Q: The target is a Retrotransposon Copia-like N-terminal domain-containing protein from Rosaceae, possibly just one domain of it.

Target sequence: MGEPKSTDATPNLSDPLTLHHSDTSGLTLVNEQLKGHNYGQWSRFIRLSLSAKNKLGLIDGSIKAPSSTDTKFPTWQRCNDMVLSWILHSIHLDIARSVLFYDTAAGVWSDLKDRFSQGNDSRIYQI

Starting 82-residue minibinder: SELEELERRKKEVLRQIKASEDPEELYRLYKKLYELARRAYEAVKDDPDEGLRDLKGRLQWIARVAYEFAKEALEEARRRNQ

Predicted structure:
Amino acid sequence: MGEPKSTDATPNLSDPLTLHHSDTSGLTLVNEQLKGHNYGQWSRFIRLSLSAKNKLGLIDGSIKAPSSTDTKFPTWQRCNDMVLSWILHSIHLDIARSVLFYDTAAGVWSDLKDRFSQGNDSRIYQI
Amino acid sequence: SELEELERRKKEVLRQIKASEDPEELYRLYKKLYELARRAYEAVKDDPDEGLRDLKGRLQWIARVAYEFAKEALEEARRRNQ
Repeated sequence: MGEPKSTDATPNLSDPLTLHHSDTSGLTLVNEQLKGHNYGQWSRFIRLSLSAKNKLGLIDGSIKAPSSTDTKFPTWQRCNDMVLSWILHSIHLDIARSVLFYDTAAGVWSDLKDRFSQGNDSRIYQI
Repeated sequence: SELEELERRKKEVLRQIKASEDPEELYRLYKKLYELARRAYEAVKDDPDEGLRDLKGRLQWIARVAYEFAKEALEEARRRNQ
């Protein structure tokens, strides 16, 4: 009788707005913080981790912020805050300046992608 | 609420930071951002609501970042005044 648990009401793992006890903002899911040159590895680990938690939509734009008056807004906001906090704690302070201006995980993700995804891949080390 | 007002003021300060290229102004703005984030954290730090955990962490992160960038802006302002 002691664990009323997540029954059928239930963290439906296919619902991207479902939160679990193991979804903690303090858990480090990457080996190294983002410094710029490691964007490829960093972004791959972040995306894999979010996919495993069914949260990838919060960074790829497929889960939009609802209206602030929508009954789903508080739940979306908690999910957004979790993913955002996790991303923020996974980046090095030196690159944190631009991300201060965004209050969504998708906004931060897009900013980092725009800044680092093209500059590291080919321009300096094309042989 | 106090938290909502602090969040509104934080967003306004961030808009001003984005528009500024003046190191002395940026110093003052980053200090203000730090103060707002710290006050918001103090307003919620003892609230046991688990739904505030990520907000608390984000406010601490913002405060730390704002503090460091205020230092950078002050150093830049001093360089330009030489």

How does the binder sit?

A: The structures and binding effects here are all computed, and none is measured. The binder's third helix lays W61, I62, V65 and F69 across a hydrophobic patch formed by the target's L88, L93, A96, V99 and L100. From the first helix, L14, I17 and K18 meet the target's F101. Salt bridges join the binder's K11, R58 and E72 to the target's D103, D81 and R97, respectively.

Q: How does E68D affect recognition of the target?

A: Predicted recognition suffers, so the starting sequence remains the working design. Both acids touch the target's L93 from the third helix, but the binder's R58 loses contact with the target's L88. Aspartate is shorter and less comfortable in a helix, which may contribute.

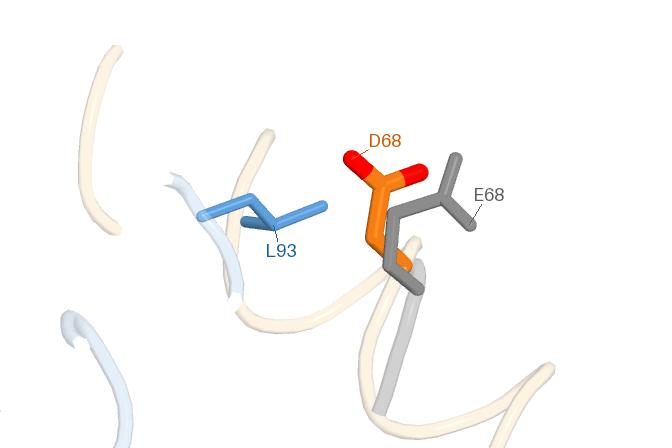
E68D beside the target's L93, with the old side chain gray, the new one orange and target residues blue. Each close-up shows one of several predicted models, with close polar atoms joined by dashes; the text follows the consensus of the predictions, so the two can differ.

Q: Would you class E68K as affinity-enhancing, affinity-reducing or neutral?

A: Affinity-enhancing in the prediction, and it joins the working design. Lysine keeps the contact with the target's L93 and adds a salt bridge to its D94, so a positive charge seems to suit this spot. The binder's W61 also reaches the target's I91 and L93, while V65 lets go of L93 and F69 of A96.

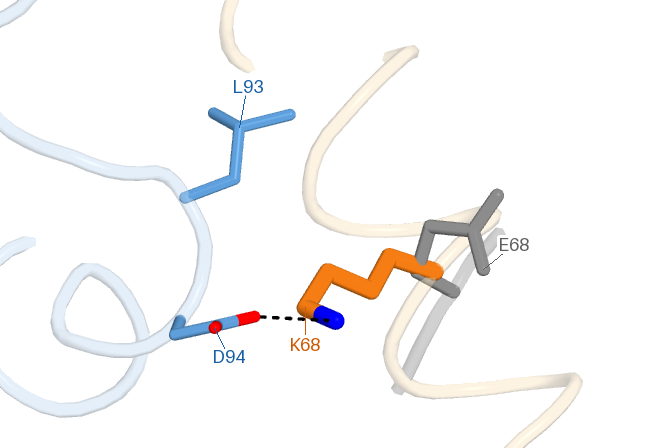
E68K with the target's L93 and D94.

Q: What is the binding consequence of N81A?

A: Predicted binding is unaltered, and the candidate is set aside. The binder's position 81, at the end of the third helix, makes no lasting contact with the target as either residue.

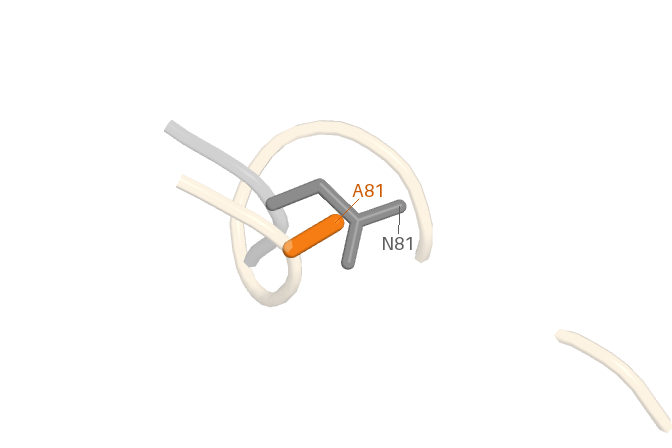
N81A, with no target residue near enough to draw.

Q: With K68R, is binding tightened or loosened?

A: Loosened, by the look of the model, so lysine stays. Arginine preserves the salt bridge to the target's D94 but no longer nestles against L93 or D94. Charge alone is apparently not enough, and lysine's slimmer tip may fit better.

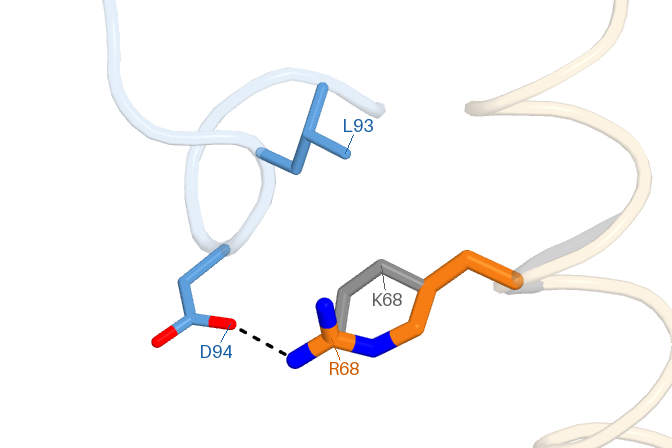
K68R with the target's L93 and D94.

Q: Is F69Y an improvement over the working design?

A: No, it is predicted to be on par, and F69 stays. Tyrosine still lies against the target's R97 and adds hydrogen bonds to the backbone of L93 and D94. Those gains may be offset as the binder's W61 loses the target's L93 and K68 sits less snugly against D94.

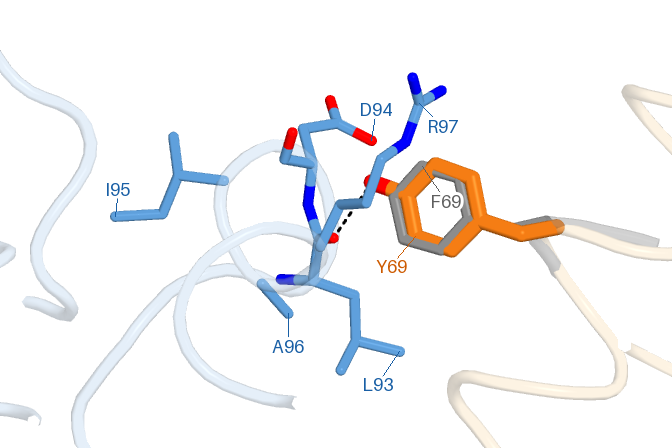
F69Y with the target's L93, D94, A96 and R97.

Q: Is the binder improved by G51Y?

A: It appears not; predicted binding holds steady, and glycine stays. Near the start of the third helix, glycine only grazes the target's R78, whereas tyrosine rests against both R78 and L19. Extra contact at this edge seems to count for little.

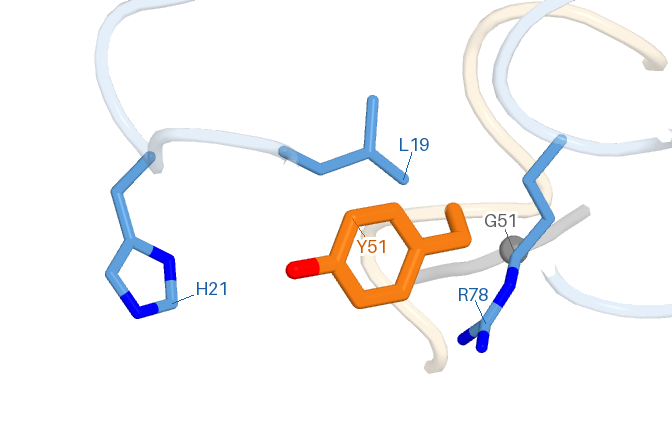
G51Y with the target's L19, H21 and R78.

Q: What does F69W do to recognition?

A: Predicted recognition suffers badly, and the mutation is dropped. Tryptophan touches the target's L93 and L100 as well as R97. However, the binder's W61 loses its hydrogen bond to the target's L88 backbone and its contact with I91, and R58 leaves L88. The larger ring probably unseats the neighbouring stretch of helix.

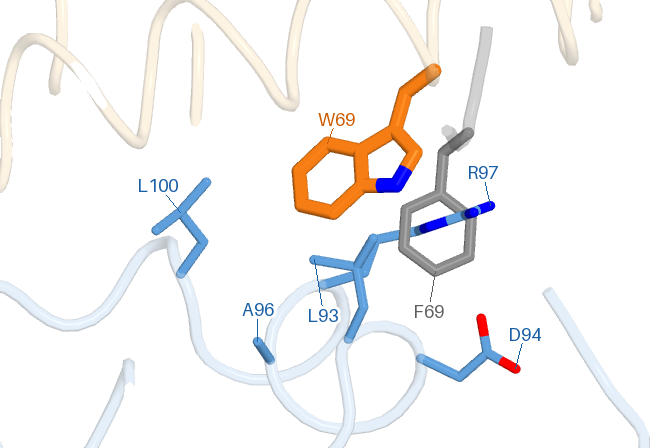
F69W with the target's L93, R97 and L100.

Q: How would you classify E72D?

A: Neutral in the model, so E72 stays. The shorter acid gives up the salt bridge to the target's R97 and finds no replacement, suggesting that this peripheral pairing contributes little.

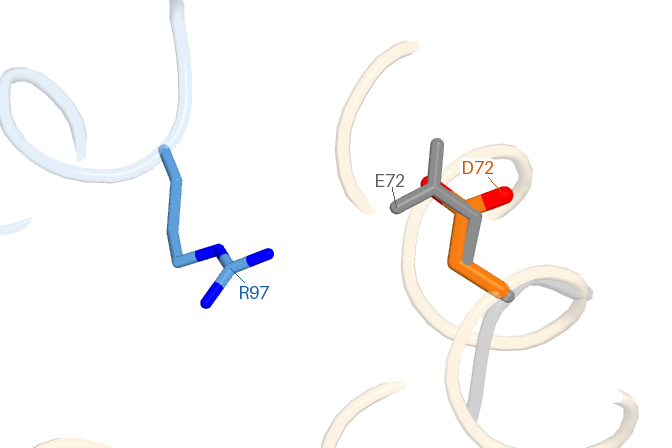
E72D with the target's R97.

Q: What follows for binding from F69E?

A: Predicted binding is unaltered, and the candidate is not kept. Glutamate lies against the target's R97 as phenylalanine does, so a ring seems optional. The binder's K68 loses its salt bridge to the target's D94, while R53 gains a hydrogen bond to the target's T24 backbone, perhaps in compensation.

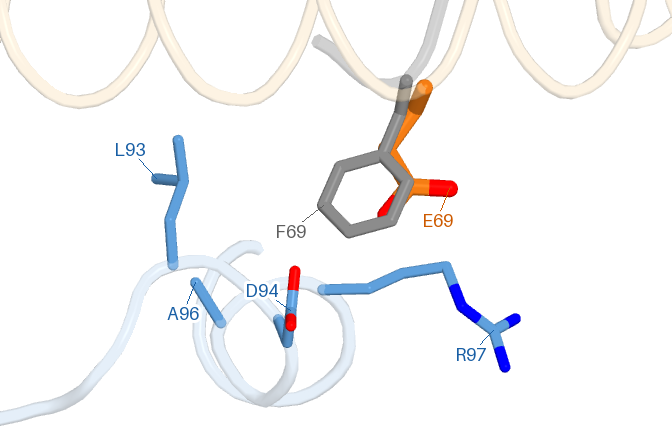
F69E with the target's L93, D94, A96 and R97.

Q: Does L33N tighten or loosen binding?

A: The prediction is much looser binding, so leucine stays. From the second helix, leucine just brushes the target's L100, and asparagine makes no stable contact. That small difference hardly explains the drop. Possibly leucine helps hold the binder's helices together, a job that suits a polar side chain poorly.

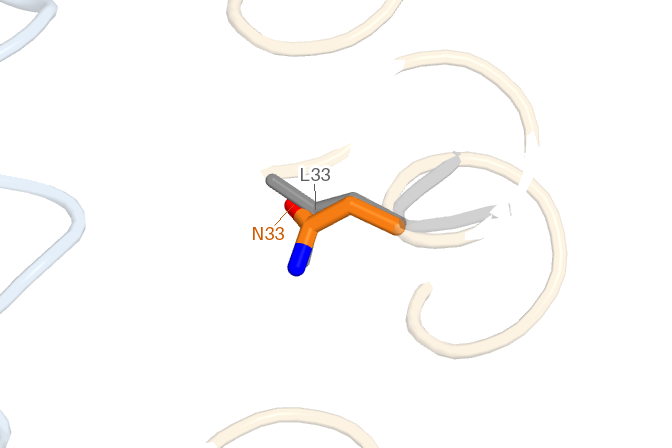
L33N, with the old binder overlaid on the new pose and no target residue near enough to draw.

Q: Does D49E improve on the working design?

A: No, it comes out level in the prediction, and D49 stays. This binder loop residue forms a salt bridge with the target's R78 as aspartate and loses it as glutamate. That pairing, too, looks dispensable.

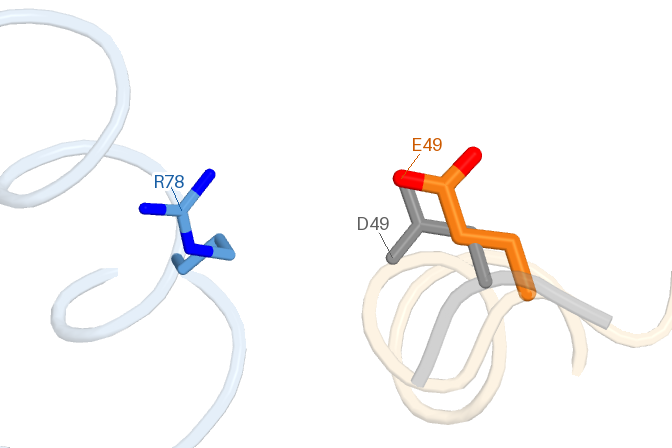
D49E with the target's R78.

Q: Is the binder any better with L33Y?

A: It appears not; predicted binding worsens, and leucine is retained. Tyrosine makes fuller contact with the target's L100, so the contacts don't account for the loss. Taken with L33N, it suggests that this position needs both leucine's hydrophobicity and its size.

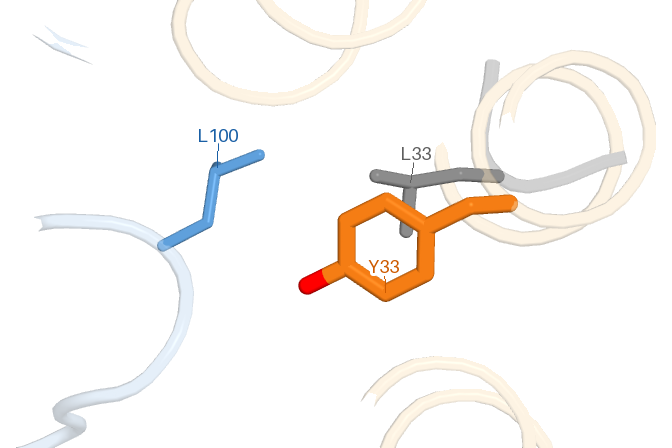
L33Y with the target's L100.

Q: Can you explain the effect of W61Y on recognition?

A: Recognition falls sharply in the model, so tryptophan stays. Tyrosine keeps the hydrogen bond to the target's L88 backbone and the contacts with L88, H89 and A96, but misses I91, L93 and V99. The binder's I17, I62 and V65 also lose contacts. Tryptophan's broad double ring probably fills this hydrophobic patch and steadies the surrounding interface.

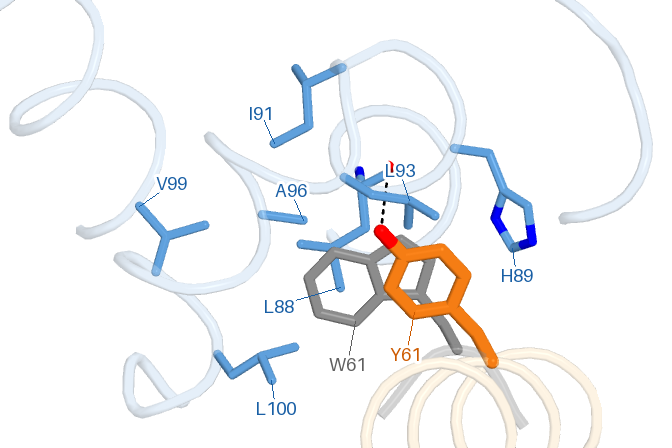
W61Y with the target's L88, H89, I91, L93, A96 and V99.

Q: Is R58V affinity-enhancing, affinity-reducing or neutral?

A: It is predicted to enhance affinity, and it enters the working design alongside E68K. Valine gives up the salt bridge to the target's D81, keeps L84 and L88, and adds S85. This largely hydrophobic surface seems to prefer a nonpolar partner. Elsewhere, the binder's Y30 gains a hydrogen bond to the target's R97, L33 settles against L100, and R64 meets L93.

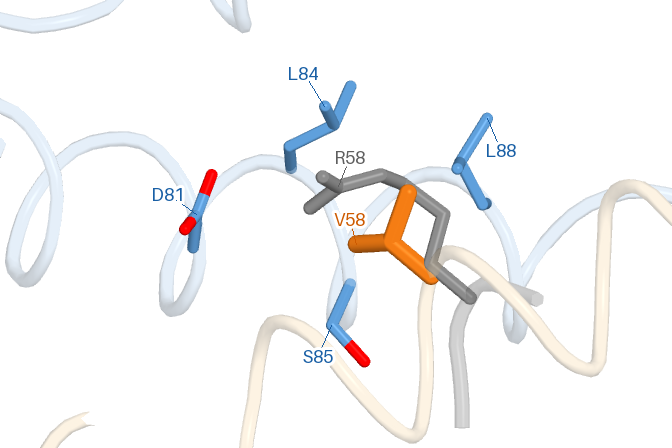
R58V with the target's D81, L84, S85 and L88.

Q: What does V58M mean for binding?

A: Predicted binding is unaltered, so valine stays. Methionine covers the target's L84, S85 and L88 and extends to D81, although the binder's Y30, D49 and W61 each lose an interaction. Nonpolar character seems to matter more here than length.

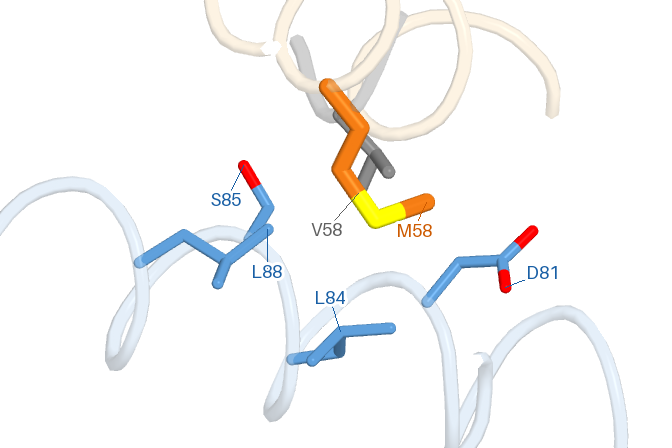
V58M with the target's D81, L84, S85 and L88.

Q: Is binding tighter or looser with D54G?

A: Tighter, going by the model, and the working design takes it on. Aspartate sits against the target's D81 and M82, whereas glycine only skims them and S85. Removing an acid beside D81 plausibly relieves repulsion and makes room. The binder's neighbouring R53 now touches the target's M82 and hydrogen-bonds to the backbone of its H20 and D23.

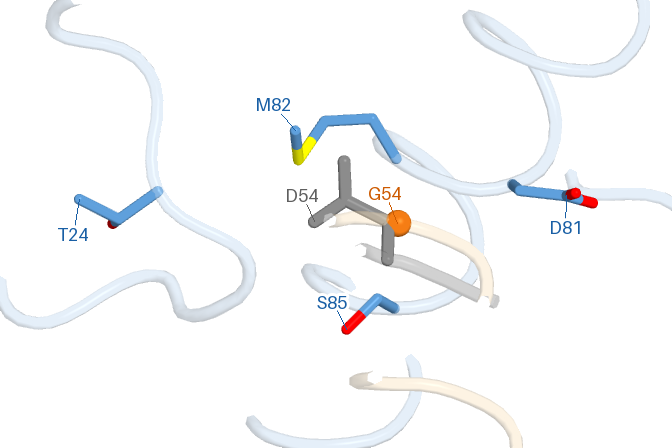
D54G with the target's T24, D81, M82 and S85.

Q: Is L14I an improvement over the working design?

A: No, the two are predicted to be on par, and leucine stays. Either side chain reaches from the first helix to the target's L100 and F101. The binder's V65 loses its contact with L100, at no evident cost.

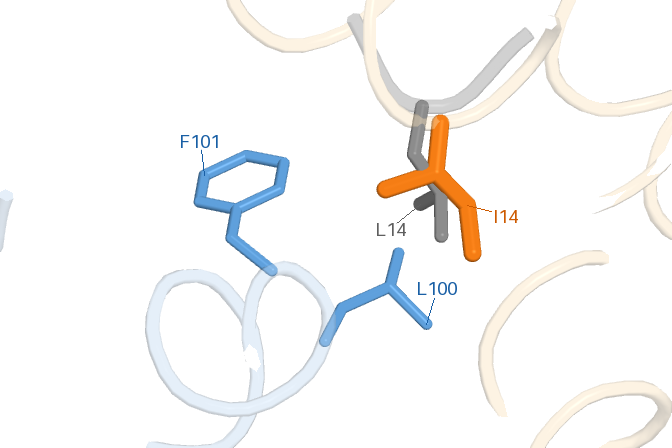
L14I with the target's L100 and F101.

Q: Which design comes out best overall?

A: The one carrying D54G+R58V+E68K, which is predicted to bind far better than the start, with a confidently modelled interface.

Final sequence: SELEELERRKKEVLRQIKASEDPEELYRLYKKLYELARRAYEAVKDDPDEGLRGLKGVLQWIARVAYKFAKEALEEARRRNQ

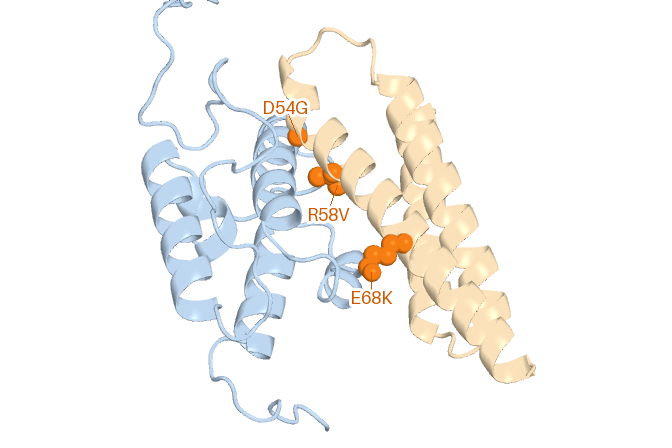
The whole final complex, with the target pale blue, the binder pale orange and the side chains that differ from the start as orange spheres.

Q: What does this target want from a binder?

A: The predictions favor a helix laid across the target's hydrophobic patch, anchored by tryptophan at binder position 61 against the target's L88, A96 and V99. The binder's I62 and V65 cover the target's L100, while L14, I17 and K18 cover its F101.

Around that anchor, they favor valine or methionine at binder position 58, facing the target's L84 and L88, and glycine over aspartate at 54, near its D81. Lysine does best at 68, where it both touches the target's L93 and pairs with D94. Leucine is preferred at 33, possibly to support the binder's own fold. Position 69 accepts phenylalanine, tyrosine or glutamate, and the outer salt bridges from 49 and 72 each appear optional.

They argue against shrinking the anchor to tyrosine, enlarging 69 to tryptophan, putting asparagine or tyrosine at 33, or replacing the lysine at 68 with an acid or arginine. Added contacts do not by themselves improve predicted binding, especially when they come at the expense of W61's fit.